Client: The target is a DUF2218 domain-containing protein from Glycomyces, possibly just one domain of it: MIETTAIRDDQGALLVSTAEVATPRSANYADLLAELLGRKVPVEPLPGGYRLDFGIGEGLLNFGPESLSLMVIAYDGAALCNLRDALAVHLERLGHRDGLRVVWR

The starting nanobody, numbered sequentially along its chain, is: QVQLVESGGGLVQAGGSLRLSCVVSGSTSLILEMGWYRQAPGKQRELVAAITIFGNTDYVDSVKGRFTISKDNAKKTVYLQMNSLKPEDTADYFCNLRRRGGRLETVWGQGTQVTVSS

Co-folded model of the target and the binder:
């Protein structure tokens, strides 16, 4: 079961989903994923990561020494699912030789 | 609506320390990043320190090793510990946050003055 956290604000319920992907090459994969998706959407560098502006929501990448953390944020479930798929499909393809698997919470 | 309230500014002698606090109040939202900026008279506002939702930090070079940004999520508060203060740190210090509402938005506090005397 994918766990989705709802946070209320002045625009309604904000849906959040997260995943943590174990890899010592987290910064490399974050750079590759940000570059790949940045051809389609605005990308902003952050301390230790990136923000991807999908319009219908956002993706956040956070790289640590042993893991790449993913967060997706949207106001509706269809958008949330689309963002999860956008990050997961591309990351798993980039990291197939490392066996990267994304499991969302 | 969300509001930011800074506190902790004041007059301090060079070499001294201050701790700035910025309390977030109002409706709950996902805060992606909080930061401290400063503006000295006649100068542009500059980033001093930032902290992301993941806890990663960044600092302008001139304050590295002297200033520390931190947050307390339970209190919805971000701090700036300023040590080894120099007269060139004199400025208005502003807290901001970036949050996801209907759109990504930036909210600013009113500022707190820090004056470092020689």

Consultant: Every structure and binding outcome here is a prediction from modeled complexes, with nothing measured.

Client: What does T52I do in the binder's CDR2?

Consultant: This candidate underperforms in silico, so the starting design remains the parent. T52 rests against P47 in a target loop, whereas the isoleucine version has no reliable placement. Exchanging a hydroxyl for more hydrocarbon may crowd that contact.

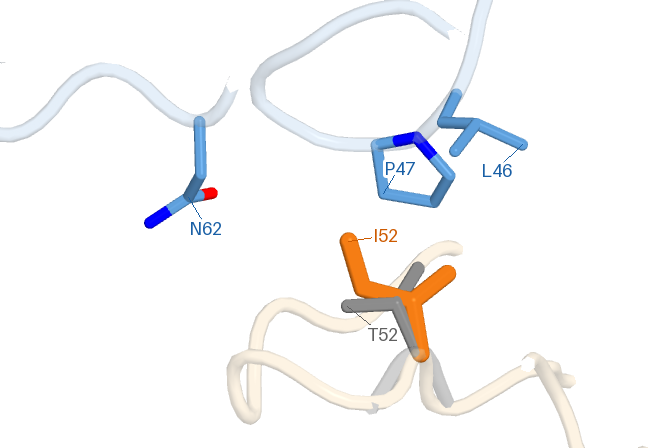
T52I near target L46, P47 and N62, with the old side chain gray, the new one orange and target residues blue. In every panel, a dashed line is a polar contact in that particular model; some don't hold up in repeat predictions, and the text doesn't count them.

Client: And T52P at the same position?

Consultant: It is a far poorer predicted binder. The model cannot settle on a complex, so the contact with target P47 is uncertain. Proline restricts the backbone and removes an amide hydrogen, which could distort CDR2.

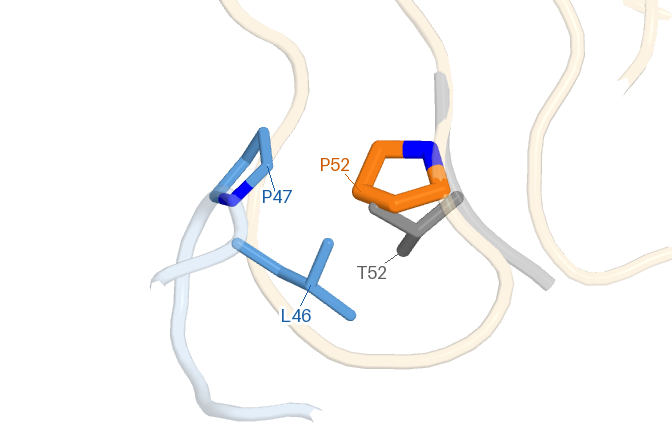
T52P laid onto the parent's pose, beside target L46 and P47.

Client: How does I53W fare next door?

Consultant: By the model, it is much less likely to bind. The binder's I53 lies against M71 on a target strand, a good hydrophobic pairing. Tryptophan yields no dependable pose, perhaps because its double ring needs more room than the site offers.

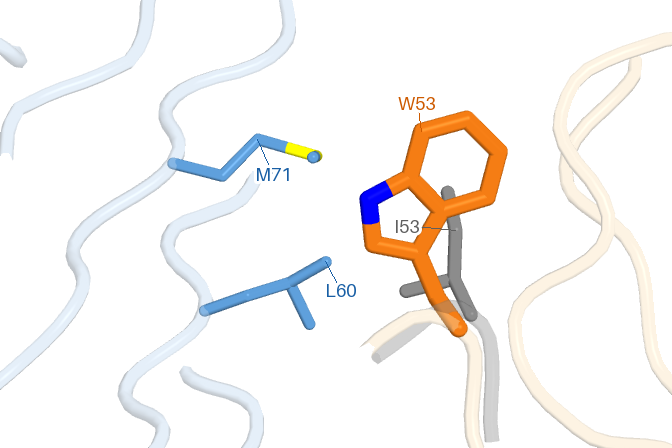
I53W with target L60 and M71.

Client: What about L30G in CDR1?

Consultant: That edit is expected to reduce affinity sharply. L30 covers a hydrophobic patch formed by target I7, L14 and I73. Glycine has no side chain to cover it and also loosens the backbone, and the candidate's placement becomes uncertain.

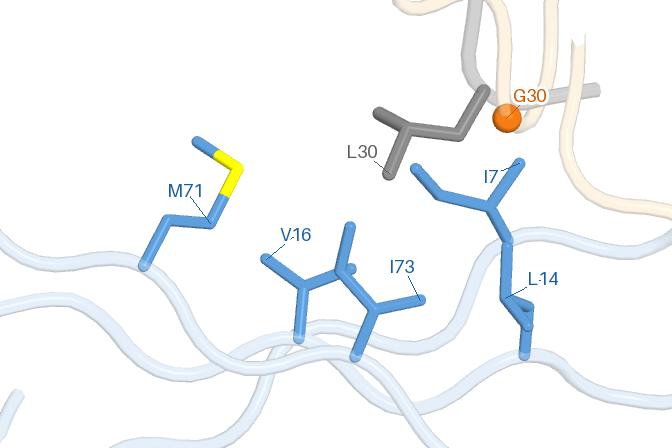
L30G laid onto the parent's pose, facing target I7, L14 and I73.

Client: Does G101S in CDR3 change anything?

Consultant: It scores level with the parent and is not kept. The glycine's backbone hydrogen-bonds to target Y75, while serine only brushes target D9, D10, Q11 and Y75. That bond appears dispensable.

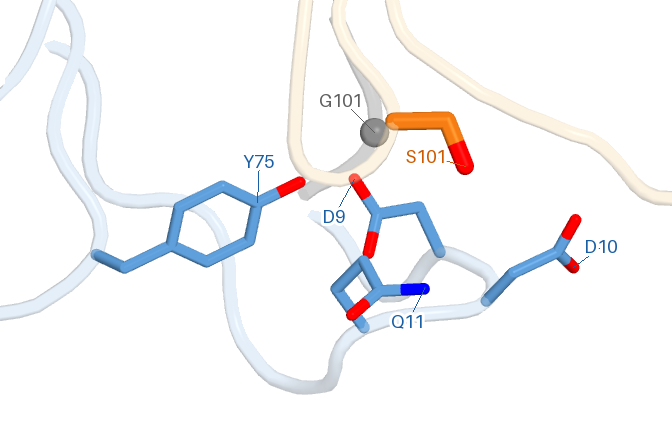
G101S among target D9, D10, Q11 and Y75.

Client: And the neighboring edit, G102R?

Consultant: This candidate strongly outperforms in silico and becomes the parent. Glycine offers just a backbone hydrogen bond to target Y75. Arginine lies against target Q11 and Y75, bonds to Q11 through its own backbone, and reaches the Q11 backbone with its side chain. Binder R100 also gains contacts with target G55 and G57. A long side chain with a hydrogen-bonding tip seems well suited to these target loops.

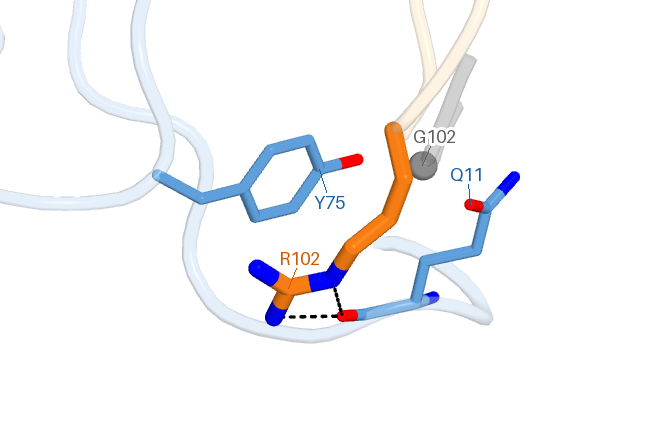
G102R with target Q11 and Y75.

Client: What happens if that arginine is replaced, in R102F?

Consultant: The result scores far below the new parent, so R102 stays. Phenylalanine still touches target Q11 and Y75 and retains the bond from its own backbone, but its ring cannot hydrogen-bond to the Q11 backbone. This suggests that the arginine's polar, charged tip supplies something that bulk alone cannot.

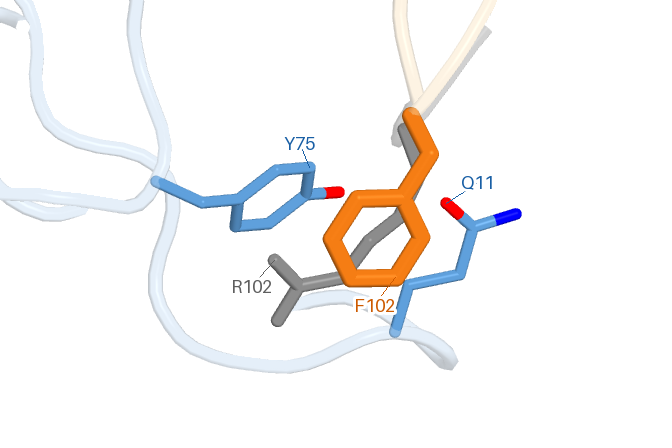
R102F with target Q11 and Y75.

Client: How about R100H, also in CDR3?

Consultant: It is a better predicted binder and is carried forward. R100 forms a salt bridge with target E58, touches G57 and bonds to the G55 backbone. Histidine hydrogen-bonds to E58 and settles against target L60 and I73. Binder L32 also picks up target L60, and binder L104 meets target R51. Hydrophobic contact here may be worth more than the salt bridge.

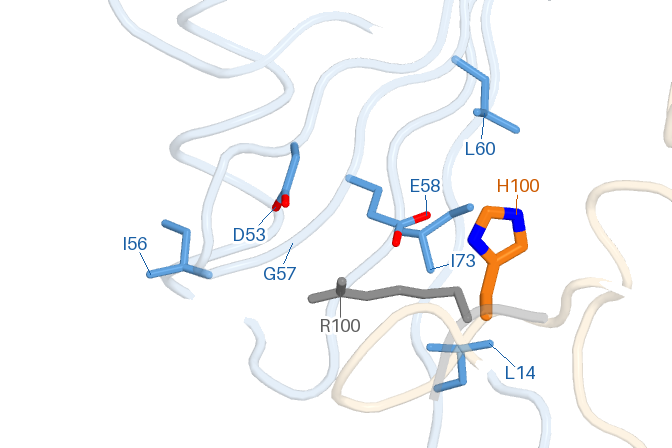
R100H near target G57, E58, L60 and I73.

Client: What is the prediction for L104R?

Consultant: Modeled affinity drops steeply, and the edit is discarded. L104 leans on target R51, while the arginine version has no trustworthy pose. Charge repulsion is a plausible cause, particularly as binder R98 already sits close to R51 in the starting design.

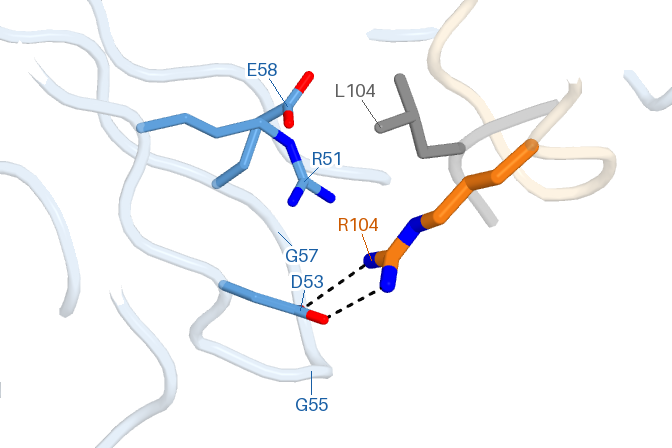
L104R near target R51, D53 and E58.

Client: Back in CDR1, what does S29Y do?

Consultant: It scores below the parent, which keeps its serine. S29 touches and hydrogen-bonds to target D9, whereas tyrosine lies against target T5 and I7. Binder L30 gains target L14 and binder R102 gains a backbone bond to target Y75, but binder I53 and F54 both lose target M71. The larger ring may shift the nanobody at the expense of its CDR2 packing.

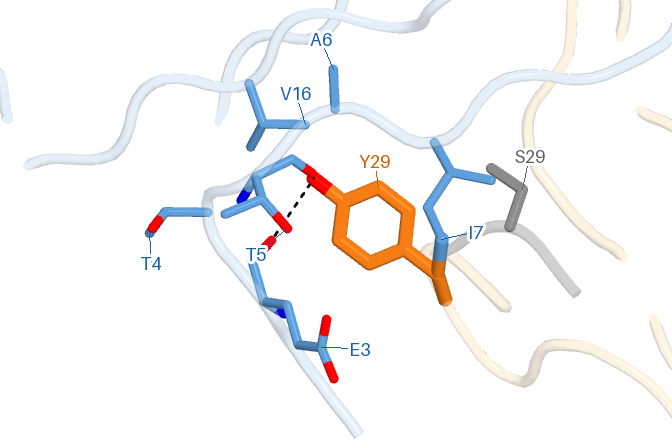
S29Y near target T5, I7 and V16, with the parent laid onto the new pose.

Client: How does L30G behave on the current parent?

Consultant: It again underperforms heavily in silico. L30 now contacts only target I73, yet removing its side chain still leaves the model unsure of the complex. The leucine seems important on both backgrounds, whether for hydrophobic contact or for shaping CDR1.

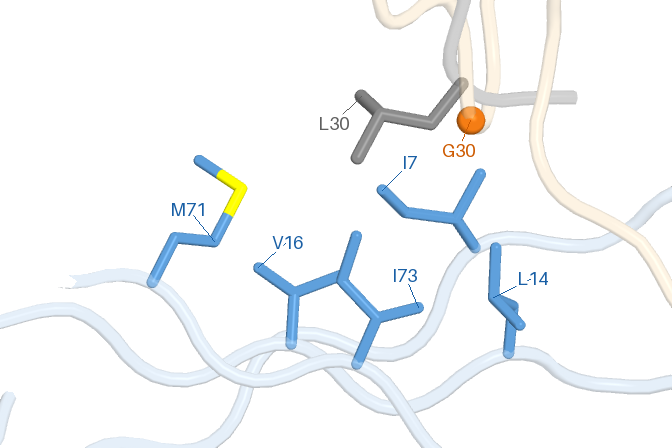
L30G opposite target I7, L14 and I73.

Client: And F54I in CDR2?

Consultant: The model rates it far less likely to bind. F54 spreads across target L60, N62 and M71, and no convincing arrangement emerges with isoleucine. Both are hydrophobic, so the broad, flat ring is probably what suits this strand surface.

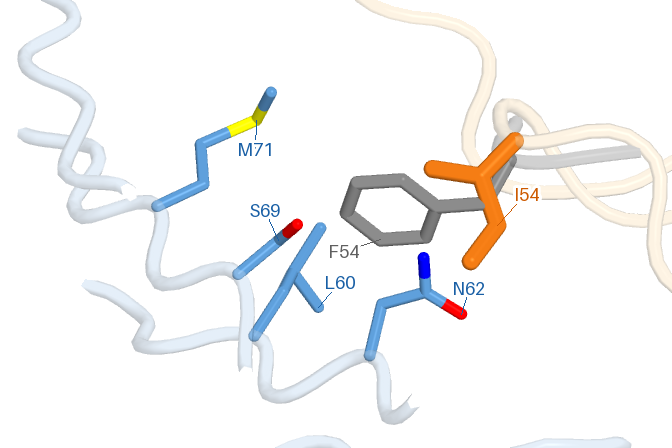
F54I laid onto the parent's pose, over target L60, N62 and M71.

Client: What comes of T28I in CDR1?

Consultant: Predicted affinity is essentially unchanged, and the parent stands. Threonine grazes target D9, and isoleucine grazes R8 and D9. Neither engages the target enough for its chemistry to matter much.

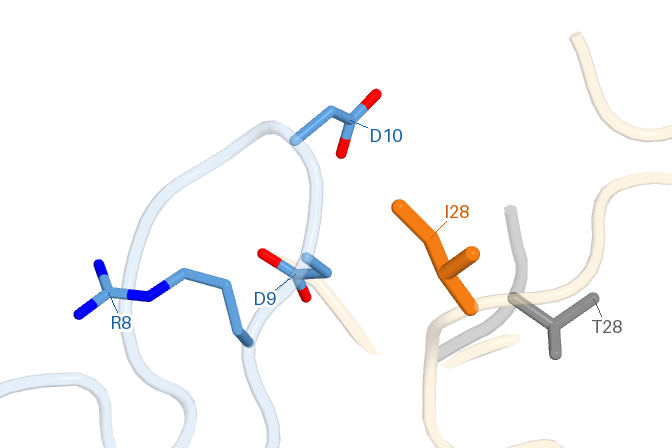
T28I beside target R8, D9 and D10.

Client: What about H100I in CDR3?

Consultant: This edit is expected to enhance affinity, and the candidate becomes the parent. Histidine bonds to target E58 and contacts L60 and I73, while isoleucine keeps only I73. Elsewhere, binder L30 gains target L14 and binder S29 loses its packing against target D9. Those contacts alone don't explain the gain, but the progression from arginine through histidine to isoleucine suggests a preference for a compact, nonpolar side chain near I73.

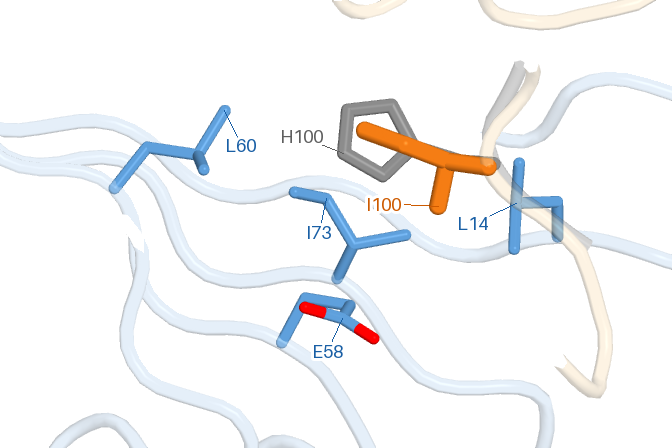
H100I among target L14, E58, L60 and I73.

Client: How does T28Y compare with that parent?

Consultant: The two score about the same, so threonine stays. T28 skims target residues I7 through D10, and tyrosine makes no lasting contact. Binder L30 gains target I7 while binder S27 loses target D10, with no evident net effect.

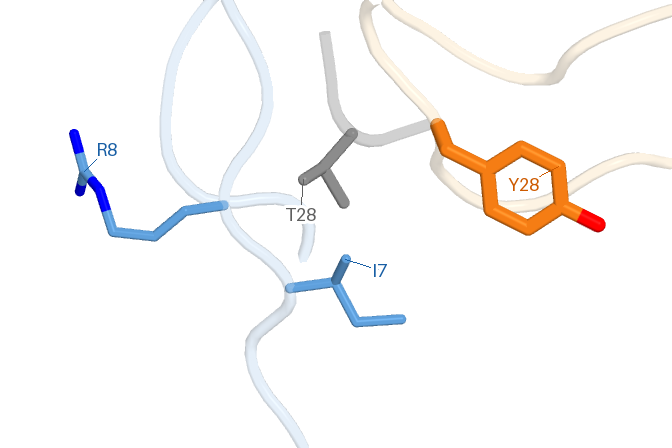
T28Y near target I7 and R8.

Client: What does F54Y do in CDR2?

Consultant: It makes a much poorer predicted binder. Tyrosine touches the same target residues as phenylalanine, L60, N62 and M71, and binder I100 even adds target E58. The contacts therefore don't account for the drop. The extra hydroxyl may be crowded, or buried without a good partner.

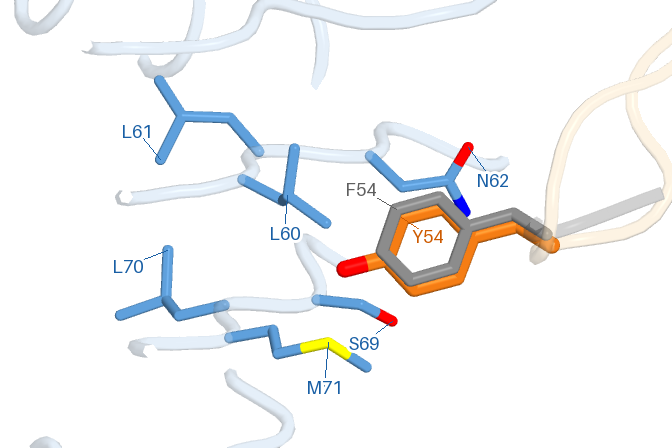
F54Y against target L60, N62 and M71.

Client: And T28I, now with I100 present?

Consultant: By the model, it is neither more nor less likely to bind, and it is not adopted. Threonine's faint contact with target I7 through D10 gives way to nothing steady, so the added hydrocarbon seems to go unused.

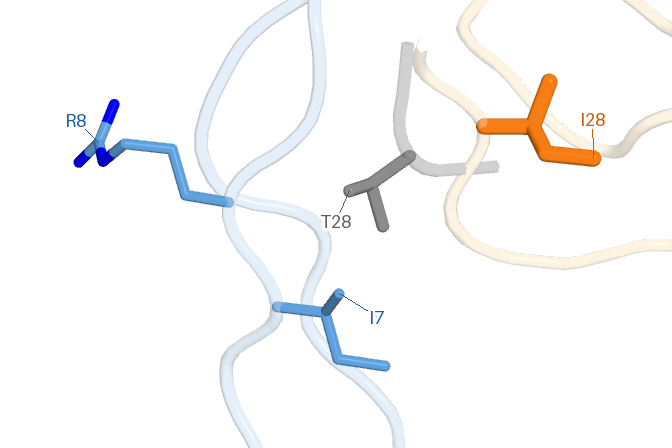
T28I near target I7 and R8.

Client: What about T28W?

Consultant: It performs on a par with the parent in silico. Tryptophan replaces threonine's glancing contacts with no persistent ones of its own. Binder L30 gains target I7 and V16, binder R99 forms a salt bridge with target D9, and binder S27 loses target D10. These rearrangements bring no predicted advantage, so T28 remains.

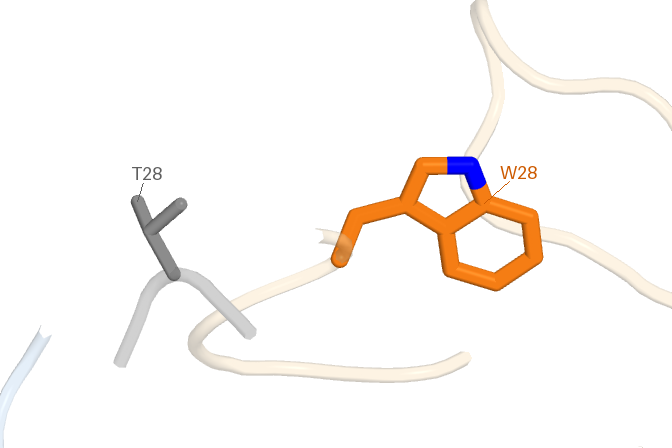
T28W with the parent laid onto the new pose and no target residue close enough to draw.

Client: How does D58L fare in the binder's CDR2?

Consultant: It scores much like the parent and is left out. Aspartate and leucine both sit against target P47, so this contact apparently has no need of the negative charge and gains little from a nonpolar replacement.

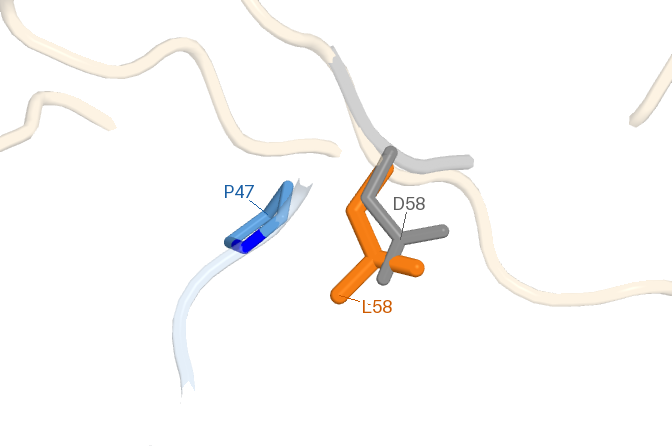
D58L beside target P47.

Client: Which design comes out best overall?

Consultant: The one carrying G102R and R100I, the latter reached by way of histidine. It is a far better predicted binder than the start, with a confidently modeled interface: QVQLVESGGGLVQAGGSLRLSCVVSGSTSLILEMGWYRQAPGKQRELVAAITIFGNTDYVDSVKGRFTISKDNAKKTVYLQMNSLKPEDTADYFCNLRRIGRRLETVWGQGTQVTVSS

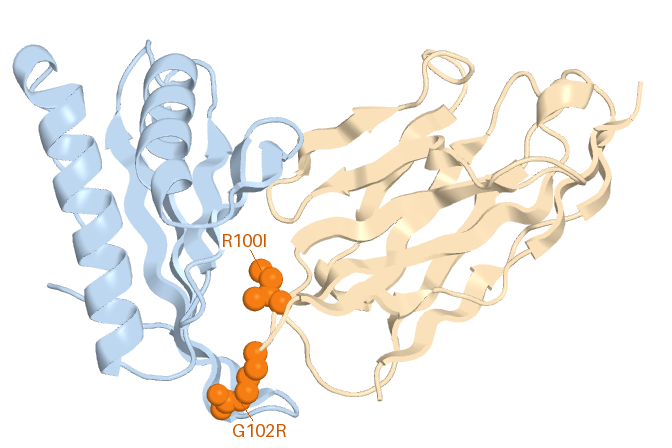
The final complex, with the target pale blue, the binder pale orange and the side chains that differ from the start as orange spheres.

Client: So what does this target want from a binder?

Consultant: The predictions favor well-fitted hydrophobic side chains over the target's strands. That means binder L30 against target L14 and I73, binder I100 against I73, binder I53 against M71, and binder F54 across L60, N62 and M71. At the target's loops, they favor a small threonine at binder position 52 beside P47, and an arginine at 102 that lies along Q11 and Y75 and bonds to the Q11 backbone.

The modeled interface also retains salt bridges from binder R98 to target E44 and binder R99 to target D10, plus hydrogen bonds from binder N56 to target P47 and N62, although no edit tests their value. Binder positions 28, 58 and 101 tolerate the substitutions tried, without benefit.

On the binder, the predictions argue against stripping the side chain from 30, putting large rings at 29 or 53, using isoleucine or proline at 52, swapping F54 even for tyrosine, removing the polar tip at 102, or replacing L104 with a positive charge beside target R51.